Interviewer: The target is the regulatory protein RecX from Enterobacteriaceae: MPAVPQKVMGPARIRQELNQKGISREATEKAMRECDIDWCALARDQATRKYGEPLPTVFSEKVKIQRFLLYRGYLMEDIQDIWRNFAD

The starting nanobody, numbered sequentially along its chain, is: QVKLEESGGGLVQAGGSLRLSCAASGSIRSIDGIGWFRQAPGKEREFVADIRTDDDTTYYADSVKGRFTIYRDNYKNTVYLQMNSLKPEDTAVYYCNAYDERYDEDYWGQGTQVTVSS

Structure prediction before any mutation:
Amino acid sequence: MPAVPQKVMGPARIRQELNQKGISREATEKAMRECDIDWCALARDQATRKYGEPLPTVFSEKVKIQRFLLYRGYLMEDIQDIWRNFAD
Amino acid sequence: QVKLEESGGGLVQAGGSLRLSCAASGSIRSIDGIGWFRQAPGKEREFVADIRTDDDTTYYADSVKGRFTIYRDNYKNTVYLQMNSLKPEDTAVYYCNAYDERYDEDYWGQGTQVTVSS
Repeated sequence: MPAVPQKVMGPARIRQELNQKGISREATEKAMRECDIDWCALARDQATRKYGEPLPTVFSEKVKIQRFLLYRGYLMEDIQDIWRNFAD
Repeated sequence: QVKLEESGGGLVQAGGSLRLSCAASGSIRSIDGIGWFRQAPGKEREFVADIRTDDDTTYYADSVKGRFTIYRDNYKNTVYLQMNSLKPEDTAVYYCNAYDERYDEDYWGQGTQVTVSS
């Protein structure tokens, strides 16, 4: 089984790439709605692959995780919820 | 190693403006982004804005969108945060933070106080 790249890009990066390919804003938003992707869950998965489970809750670590996900195109609204969607 | 020096903080009336500066020096070629966080007394430090060094993509917290603008000067390796229409709730220590994705490391400035009086 070949090694699989671990990076899954978030919605902002995907929208940027579609725009660069000349796809209209309307077509892009339609495709994004039809995919029905749980971006918070994907963001959490990307974070846990790099930082482990459970995700660190120390403030300085949360800042690093936030930056890591922002740069992959995830939105702050999804990133802030990666800790809140888990009941302890 | 990366050194960050913040400046531009101060006291301003509500509705006023300030511009913060974050000058980066040292091994800055590896820095993938520079941004701002803030911490009000008794609260957690929170994200404000960020700019990527490769394509200048910007990010903003919802609470500052439309009022704050982040941008950079490539020759000085300085990132600016233009803060307009300031409110008392913007009162905080503002921290510059630089991120090195290669080593998953970040660097913090010392902080600069912004005080917005009503």

Designer: All structures and binding outcomes here are computed predictions, not measurements.

Interviewer: What does Tyr99Phe do? This CDR3 tyrosine lies against the target's Arg67, Phe68 and Tyr71.

Designer: It is predicted to be neutral, so the starting design stays. Phenylalanine rests on RecX's Lys64 and Arg67, suggesting that the hydroxyl is dispensable.

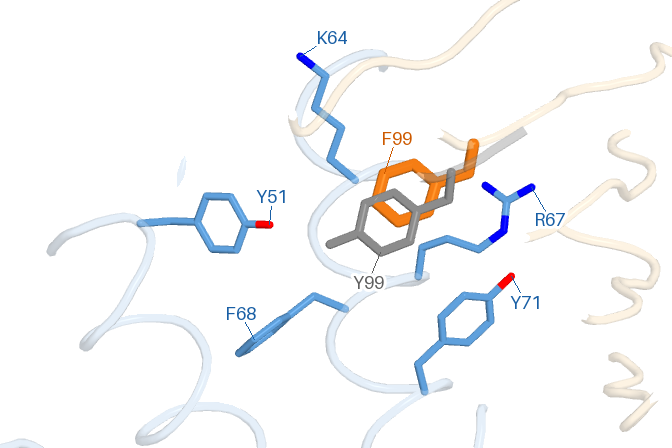
Tyr99Phe near the target's Lys64, Arg67, Phe68 and Tyr71, with the old side chain gray, the new one orange and target residues blue. In every panel, a dashed line is a polar contact in that particular model; the text follows the consensus of the predictions, so the two can differ.

Interviewer: And Ile31Phe, at a CDR1 position with no steady target contact?

Designer: The modelled interface improves, making this the best design so far. Phenylalanine has no steady contact either. Elsewhere, the binder's Arg52 gains a hydrogen bond to the backbone of RecX's Tyr71, but other contacts disappear, and the gain has no clear explanation.

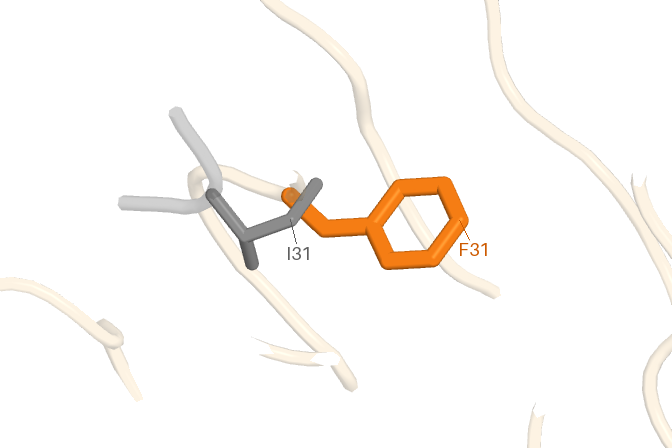
Ile31Phe, with no target residue close enough to show.

Interviewer: What about Gly33Glu with Tyr59Ile? Gly33 in CDR1 grazes the target's Arg67 and Tyr71, while Tyr59 in CDR2 rests on its Leu70 and Tyr71.

Designer: The pair is strongly disfavored by the calculation and is dropped. No reliable binding arrangement emerges, and neither substitution can be singled out.

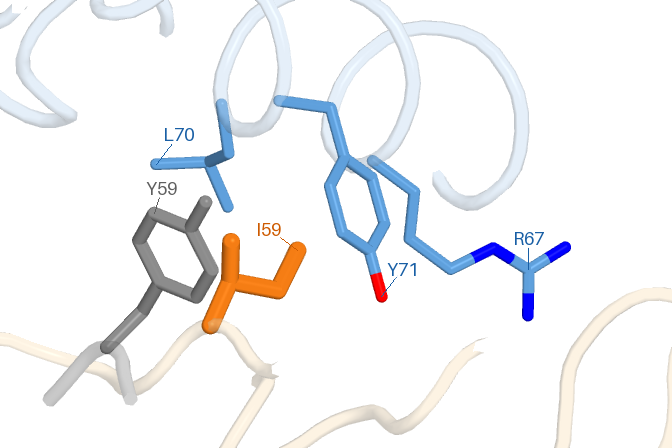
Tyr59Ile near the target's Arg67, Leu70 and Tyr71.

Interviewer: How does Tyr99Glu fare, now that the tyrosine touches RecX's Lys64 and Arg67?

Designer: Predicted binding is about the same, so tyrosine stays. Glutamate keeps those contacts and forms a salt bridge with Arg67, while the binder's Arg52 loses its backbone hydrogen bond. The changes may offset each other.

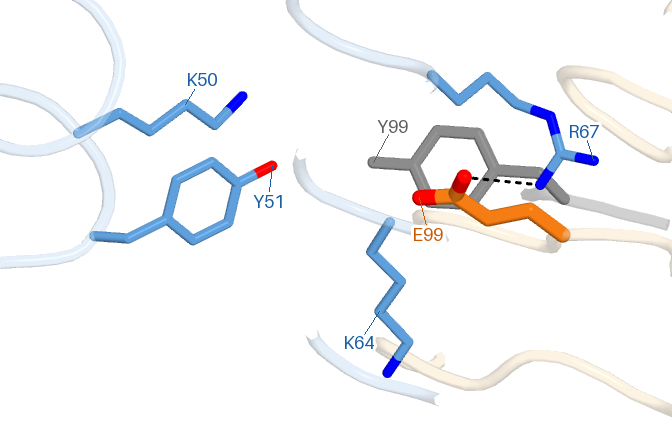
Tyr99Glu near the target's Lys64 and Arg67.

Interviewer: Asp106 in CDR3 sits against the target's Lys64. What happens with Asp106Trp?

Designer: The modelled interface deteriorates sharply, and aspartate stays. The binder has no dependable placement, perhaps because tryptophan is too bulky beside this helix.

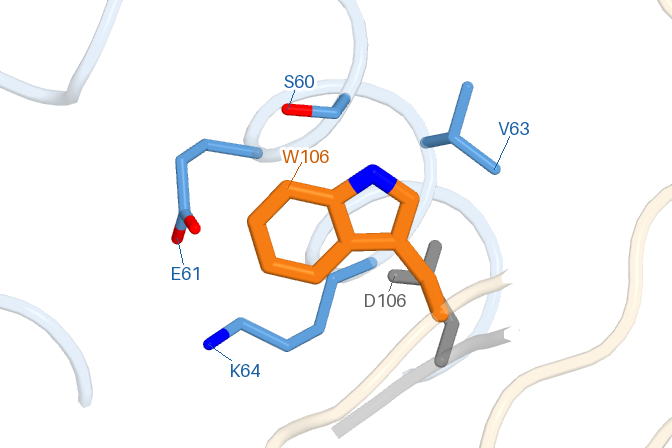
Asp106Trp near the target's Ser60, Glu61, Val63 and Lys64.

Interviewer: And Asp50Asn? This CDR2 aspartate forms a salt bridge with RecX's Arg67 and a hydrogen bond with its Tyr71.

Designer: That is expected to hurt greatly and is discarded. No convincing complex is found. Asparagine is nearly the same size but uncharged, which points to the importance of the salt bridge.

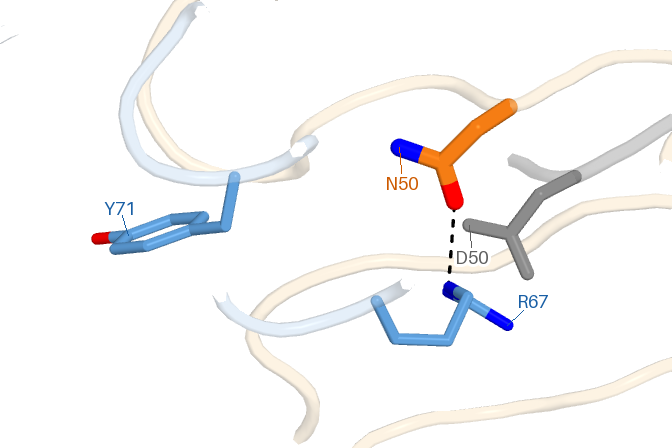
Asp50Asn near the target's Arg67 and Tyr71.

Interviewer: What about Arg52Tyr with Tyr59Val, both in CDR2? Arg52 touches the target's Tyr71 and hydrogen-bonds to its backbone, and Tyr59 covers its Leu70 and Tyr71.

Designer: This design is predicted to bind worse, so neither is kept. The binder shifts. Its Tyr52 meets RecX's Arg13, Leu70 and Tyr71 and hydrogen-bonds to the Leu70 backbone, while its Val59 only skims the surface. Either substitution could be responsible.

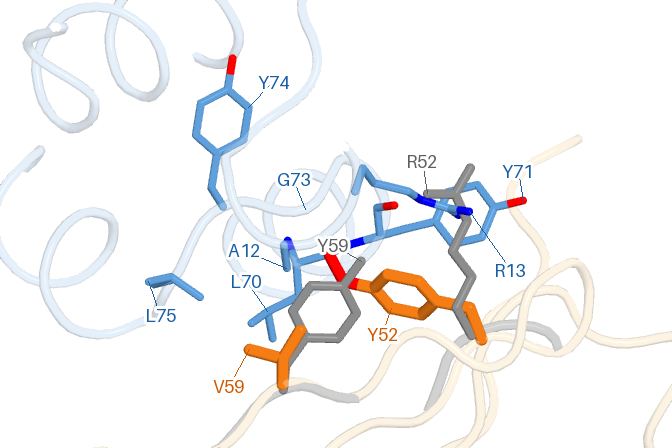
Arg52Tyr and Tyr59Val near the target's Arg13, Leu70 and Tyr71, with the old binder overlaid on the new pose.

Interviewer: And Tyr59Thr alone, replacing that ring on the target's Leu70 and Tyr71?

Designer: It is predicted to be highly deleterious, and tyrosine stays. The binder moves, and threonine reaches Leu70 but not Tyr71. A short, branched side chain probably cannot replace the ring's broad packing surface.

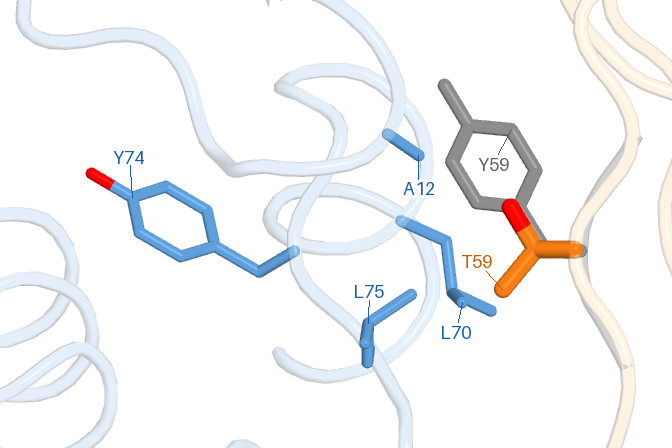
Tyr59Thr near the target's Ala12, Leu70, Tyr74 and Leu75, with the old binder overlaid on the new pose.

Interviewer: Asp32 in CDR1 just brushes RecX's Tyr71. What does Asp32Val do?

Designer: The calculation is indifferent, so aspartate remains. Valine makes the same glancing contact, suggesting that this side chain contributes little.

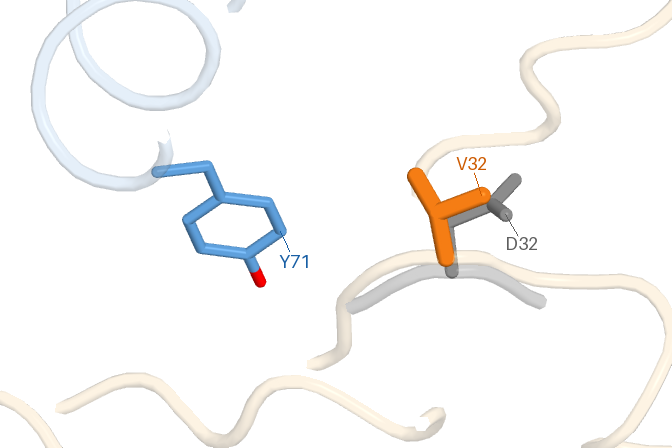
Asp32Val near the target's Tyr71.

Interviewer: What about Arg52Trp, at the arginine that touches the target's Tyr71 and bonds to its backbone?

Designer: It is disfavored by the calculation and left behind. In a shifted complex, tryptophan spreads over RecX's Ala12, Arg13, Gln16, Tyr71 and Gly73. The backbone bond goes, and the binder's Asp50 and Tyr59 lose interactions with Tyr71. The new packing apparently fails to compensate.

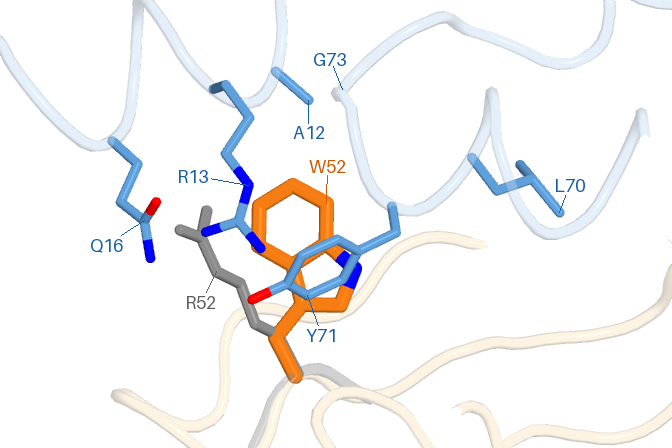
Arg52Trp near the target's Arg13, Gln16 and Tyr71, with the old binder overlaid on the new pose.

Interviewer: And Gly33Trp, where glycine hardly reaches RecX's Arg67 and Tyr71?

Designer: This design is predicted to bind better and becomes the best design so far. Tryptophan lies against both, plausibly filling vacant space with a ring suited to arginine and aromatic neighbors. The binder's Asp54 now hydrogen-bonds to Tyr71 in place of Asp50 and Arg52, and its Asp104 forms a salt bridge with the target's Lys64.

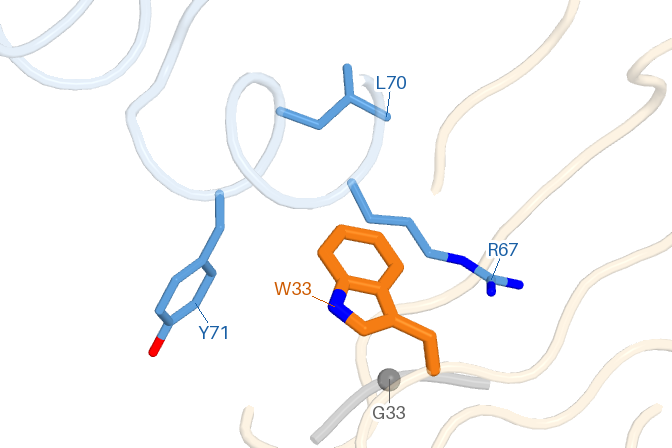
Gly33Trp near the target's Arg67, Leu70 and Tyr71.

Interviewer: With Trp33 present, Tyr59 touches only the target's Leu70. How does Tyr59Thr fare here?

Designer: The modelled interface deteriorates badly, so tyrosine stays. No reliable complex emerges. The ring seems to matter even without its Tyr71 contact.

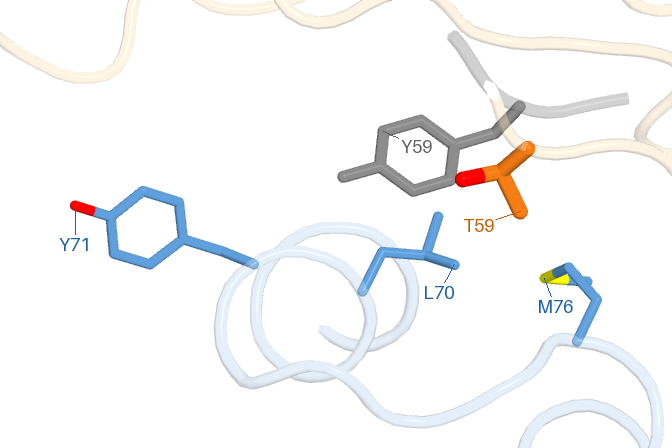
Tyr59Thr near the target's Leu70, Tyr71 and Met76.

Interviewer: What about Trp33Gln, replacing the ring against RecX's Arg67 and Tyr71?

Designer: A large loss in binding is predicted, and tryptophan is retained. Residue 33 now hydrogen-bonds to Arg67 through its own backbone and to the backbone of Tyr71. But the binder shifts, bringing its Arg52 near the target's like-charged Arg13. These polar contacts seem a poor exchange for the ring.

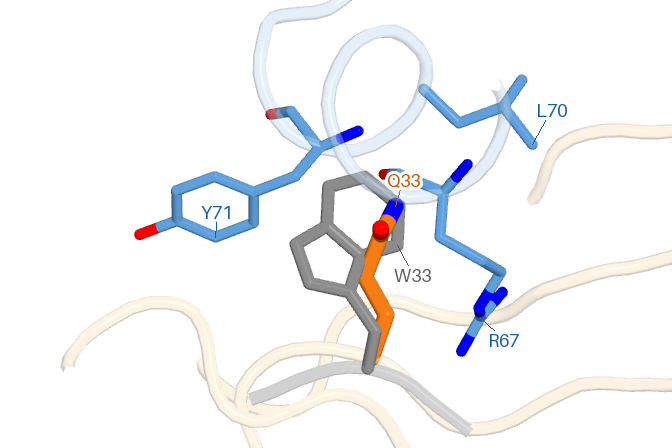
Trp33Gln near the target's Arg67, Leu70 and Tyr71, with the old binder overlaid on the new pose.

Interviewer: And Tyr99Glu with Asp106Leu? Tyr99 lies on the target's Lys64 and Arg67, and Asp106 now only grazes its Ser60.

Designer: The calculation favors the pair, and both enter the best design so far. Glu99 forms a salt bridge with Arg67, and Leu106 nestles against RecX's Ser60, Val63 and Lys64. Charge pairing and nonpolar packing may both contribute. Tyr99Glu alone is predicted to be neutral in an earlier design, but neither substitution is isolated in this one.

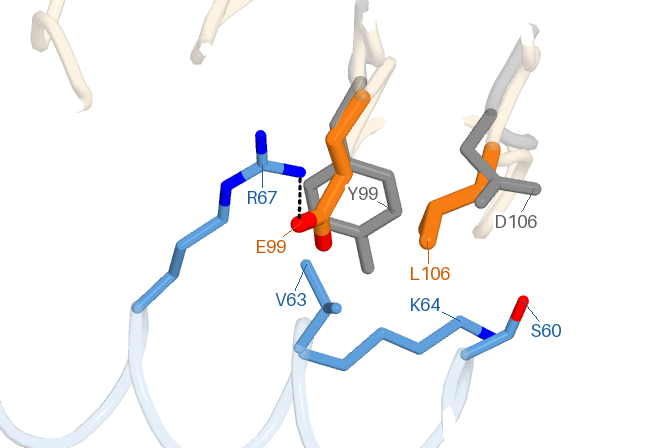
Asp106Leu and Tyr99Glu near the target's Ser60, Val63, Lys64 and Arg67.

Interviewer: Trp33 now rests on the target's Arg67. What does Trp33Lys do?

Designer: It is expected to hurt severely and is not kept. The binder finds no credible placement. Lysine removes the ring and probably puts a positive charge beside Arg67.

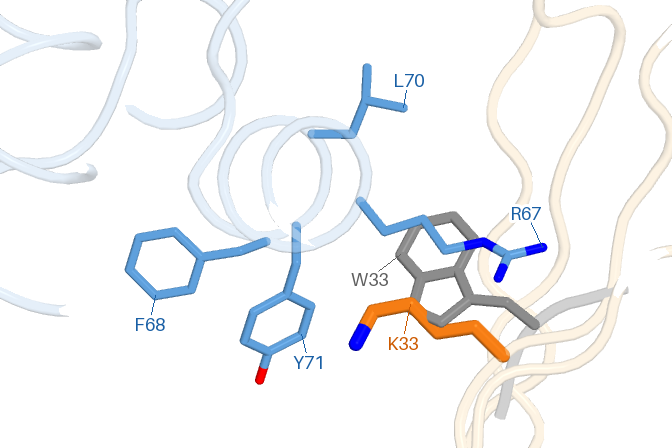
Trp33Lys near the target's Arg67, Leu70 and Tyr71.

Interviewer: And Leu106Lys, where leucine touches RecX's Ser60, Val63 and Lys64?

Designer: Binding is predicted to be worse, so leucine stays. Lysine forms a salt bridge with the target's Glu61 but gives up that packing, and hydrogen bonds are lost elsewhere. The new charge pair apparently cannot cover the cost.

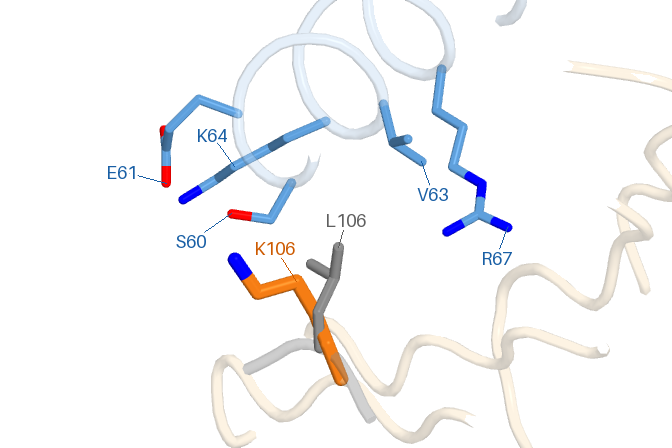
Leu106Lys near the target's Ser60, Glu61, Val63 and Lys64.

Interviewer: How about Leu106Tyr, against those same target residues?

Designer: It is predicted to be deleterious and is set aside. Tyrosine touches Lys64 and hydrogen-bonds to its backbone, but leaves Ser60 and Val63. A compact aliphatic side chain seems to fit better.

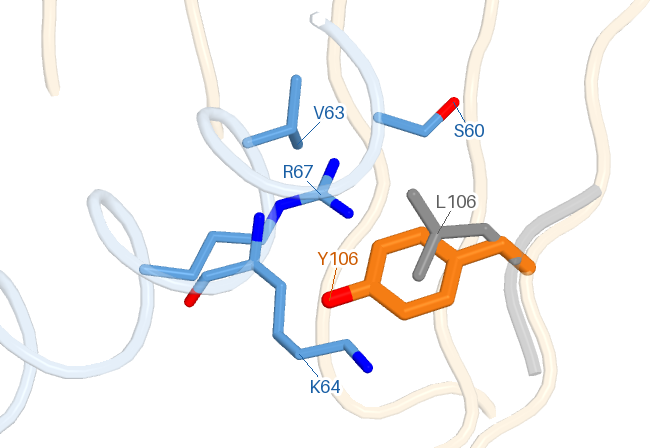
Leu106Tyr near the target's Ser60, Val63 and Lys64.

Interviewer: What does Asp50Tyr do to the position that forms a salt bridge with RecX's Arg67?

Designer: The modelled interface deteriorates, and aspartate remains. Tyrosine hydrogen-bonds to the target's Gln66 and lies against Arg67 and Leu70. Those contacts may explain why the loss is milder than with asparagine, but the negative charge still seems preferable.

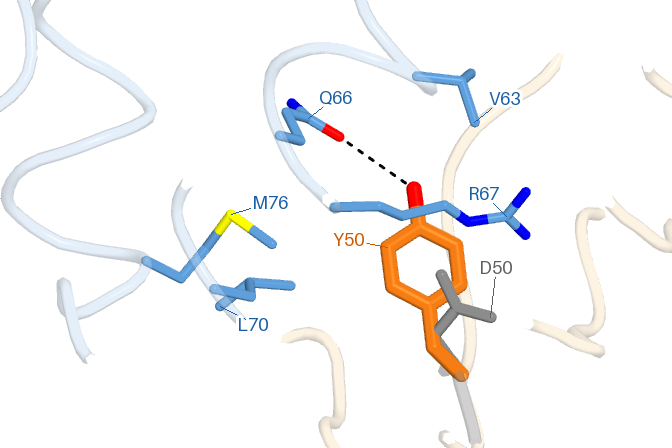
Asp50Tyr near the target's Gln66, Arg67 and Leu70.

Interviewer: And Asn97Trp? This CDR3 residue hydrogen-bonds to the target's Arg67 through both its side chain and backbone.

Designer: The calculation strongly disfavors it, so asparagine stays. No trustworthy complex results. Tryptophan probably crowds Arg67 while removing the amide that bonds to it.

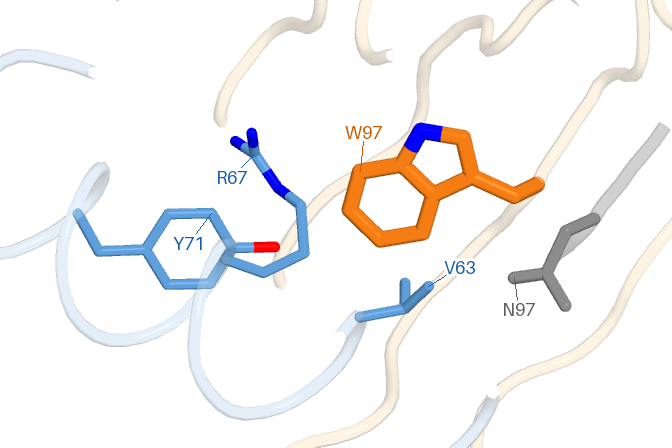
Asn97Trp near the target's Val63, Arg67 and Tyr71.

Interviewer: Which design is best overall?

Designer: The one carrying Ile31Phe, Gly33Trp, Tyr99Glu and Asp106Leu, which is predicted to bind far better than the start, with a confidently modelled interface: QVKLEESGGGLVQAGGSLRLSCAASGSIRSFDWIGWFRQAPGKEREFVADIRTDDDTTYYADSVKGRFTIYRDNYKNTVYLQMNSLKPEDTAVYYCNAEDERYDELYWGQGTQVTVSS

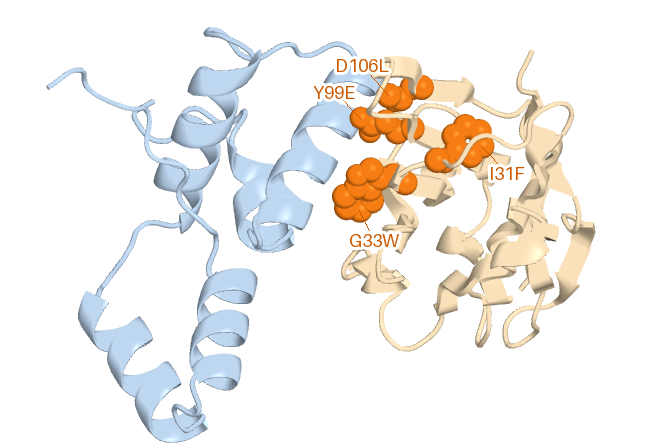
The final complex, with the target pale blue, the binder pale orange and side chains that differ from the start as orange spheres.

Interviewer: What does this target want from a binder?

Designer: The predictions favor surrounding RecX's Arg67 with a negative charge at binder position 50, a small hydrogen-bonding side chain at 97 and tryptophan at 33. Position 99 tolerates an aromatic ring or glutamate. They also favor tyrosine at 59 against the target's Leu70 and arginine at 52 against its Tyr71, which the binder's Asp54 also contacts.

Around the target's Phe59, Ser60 and Val63, the favored design packs leucine at 106 and the framework residues Phe37, Arg45 and Trp108, though framework substitutions are untested. Phenylalanine at 31 is favored for unclear reasons.

The predictions argue against neutralizing 50, shortening 59 to threonine, glutamine or lysine at 33, tryptophan at 52 or 97, and lysine or large rings at 106. In these models, a new hydrogen bond or salt bridge seldom repays the loss of well-fitted packing.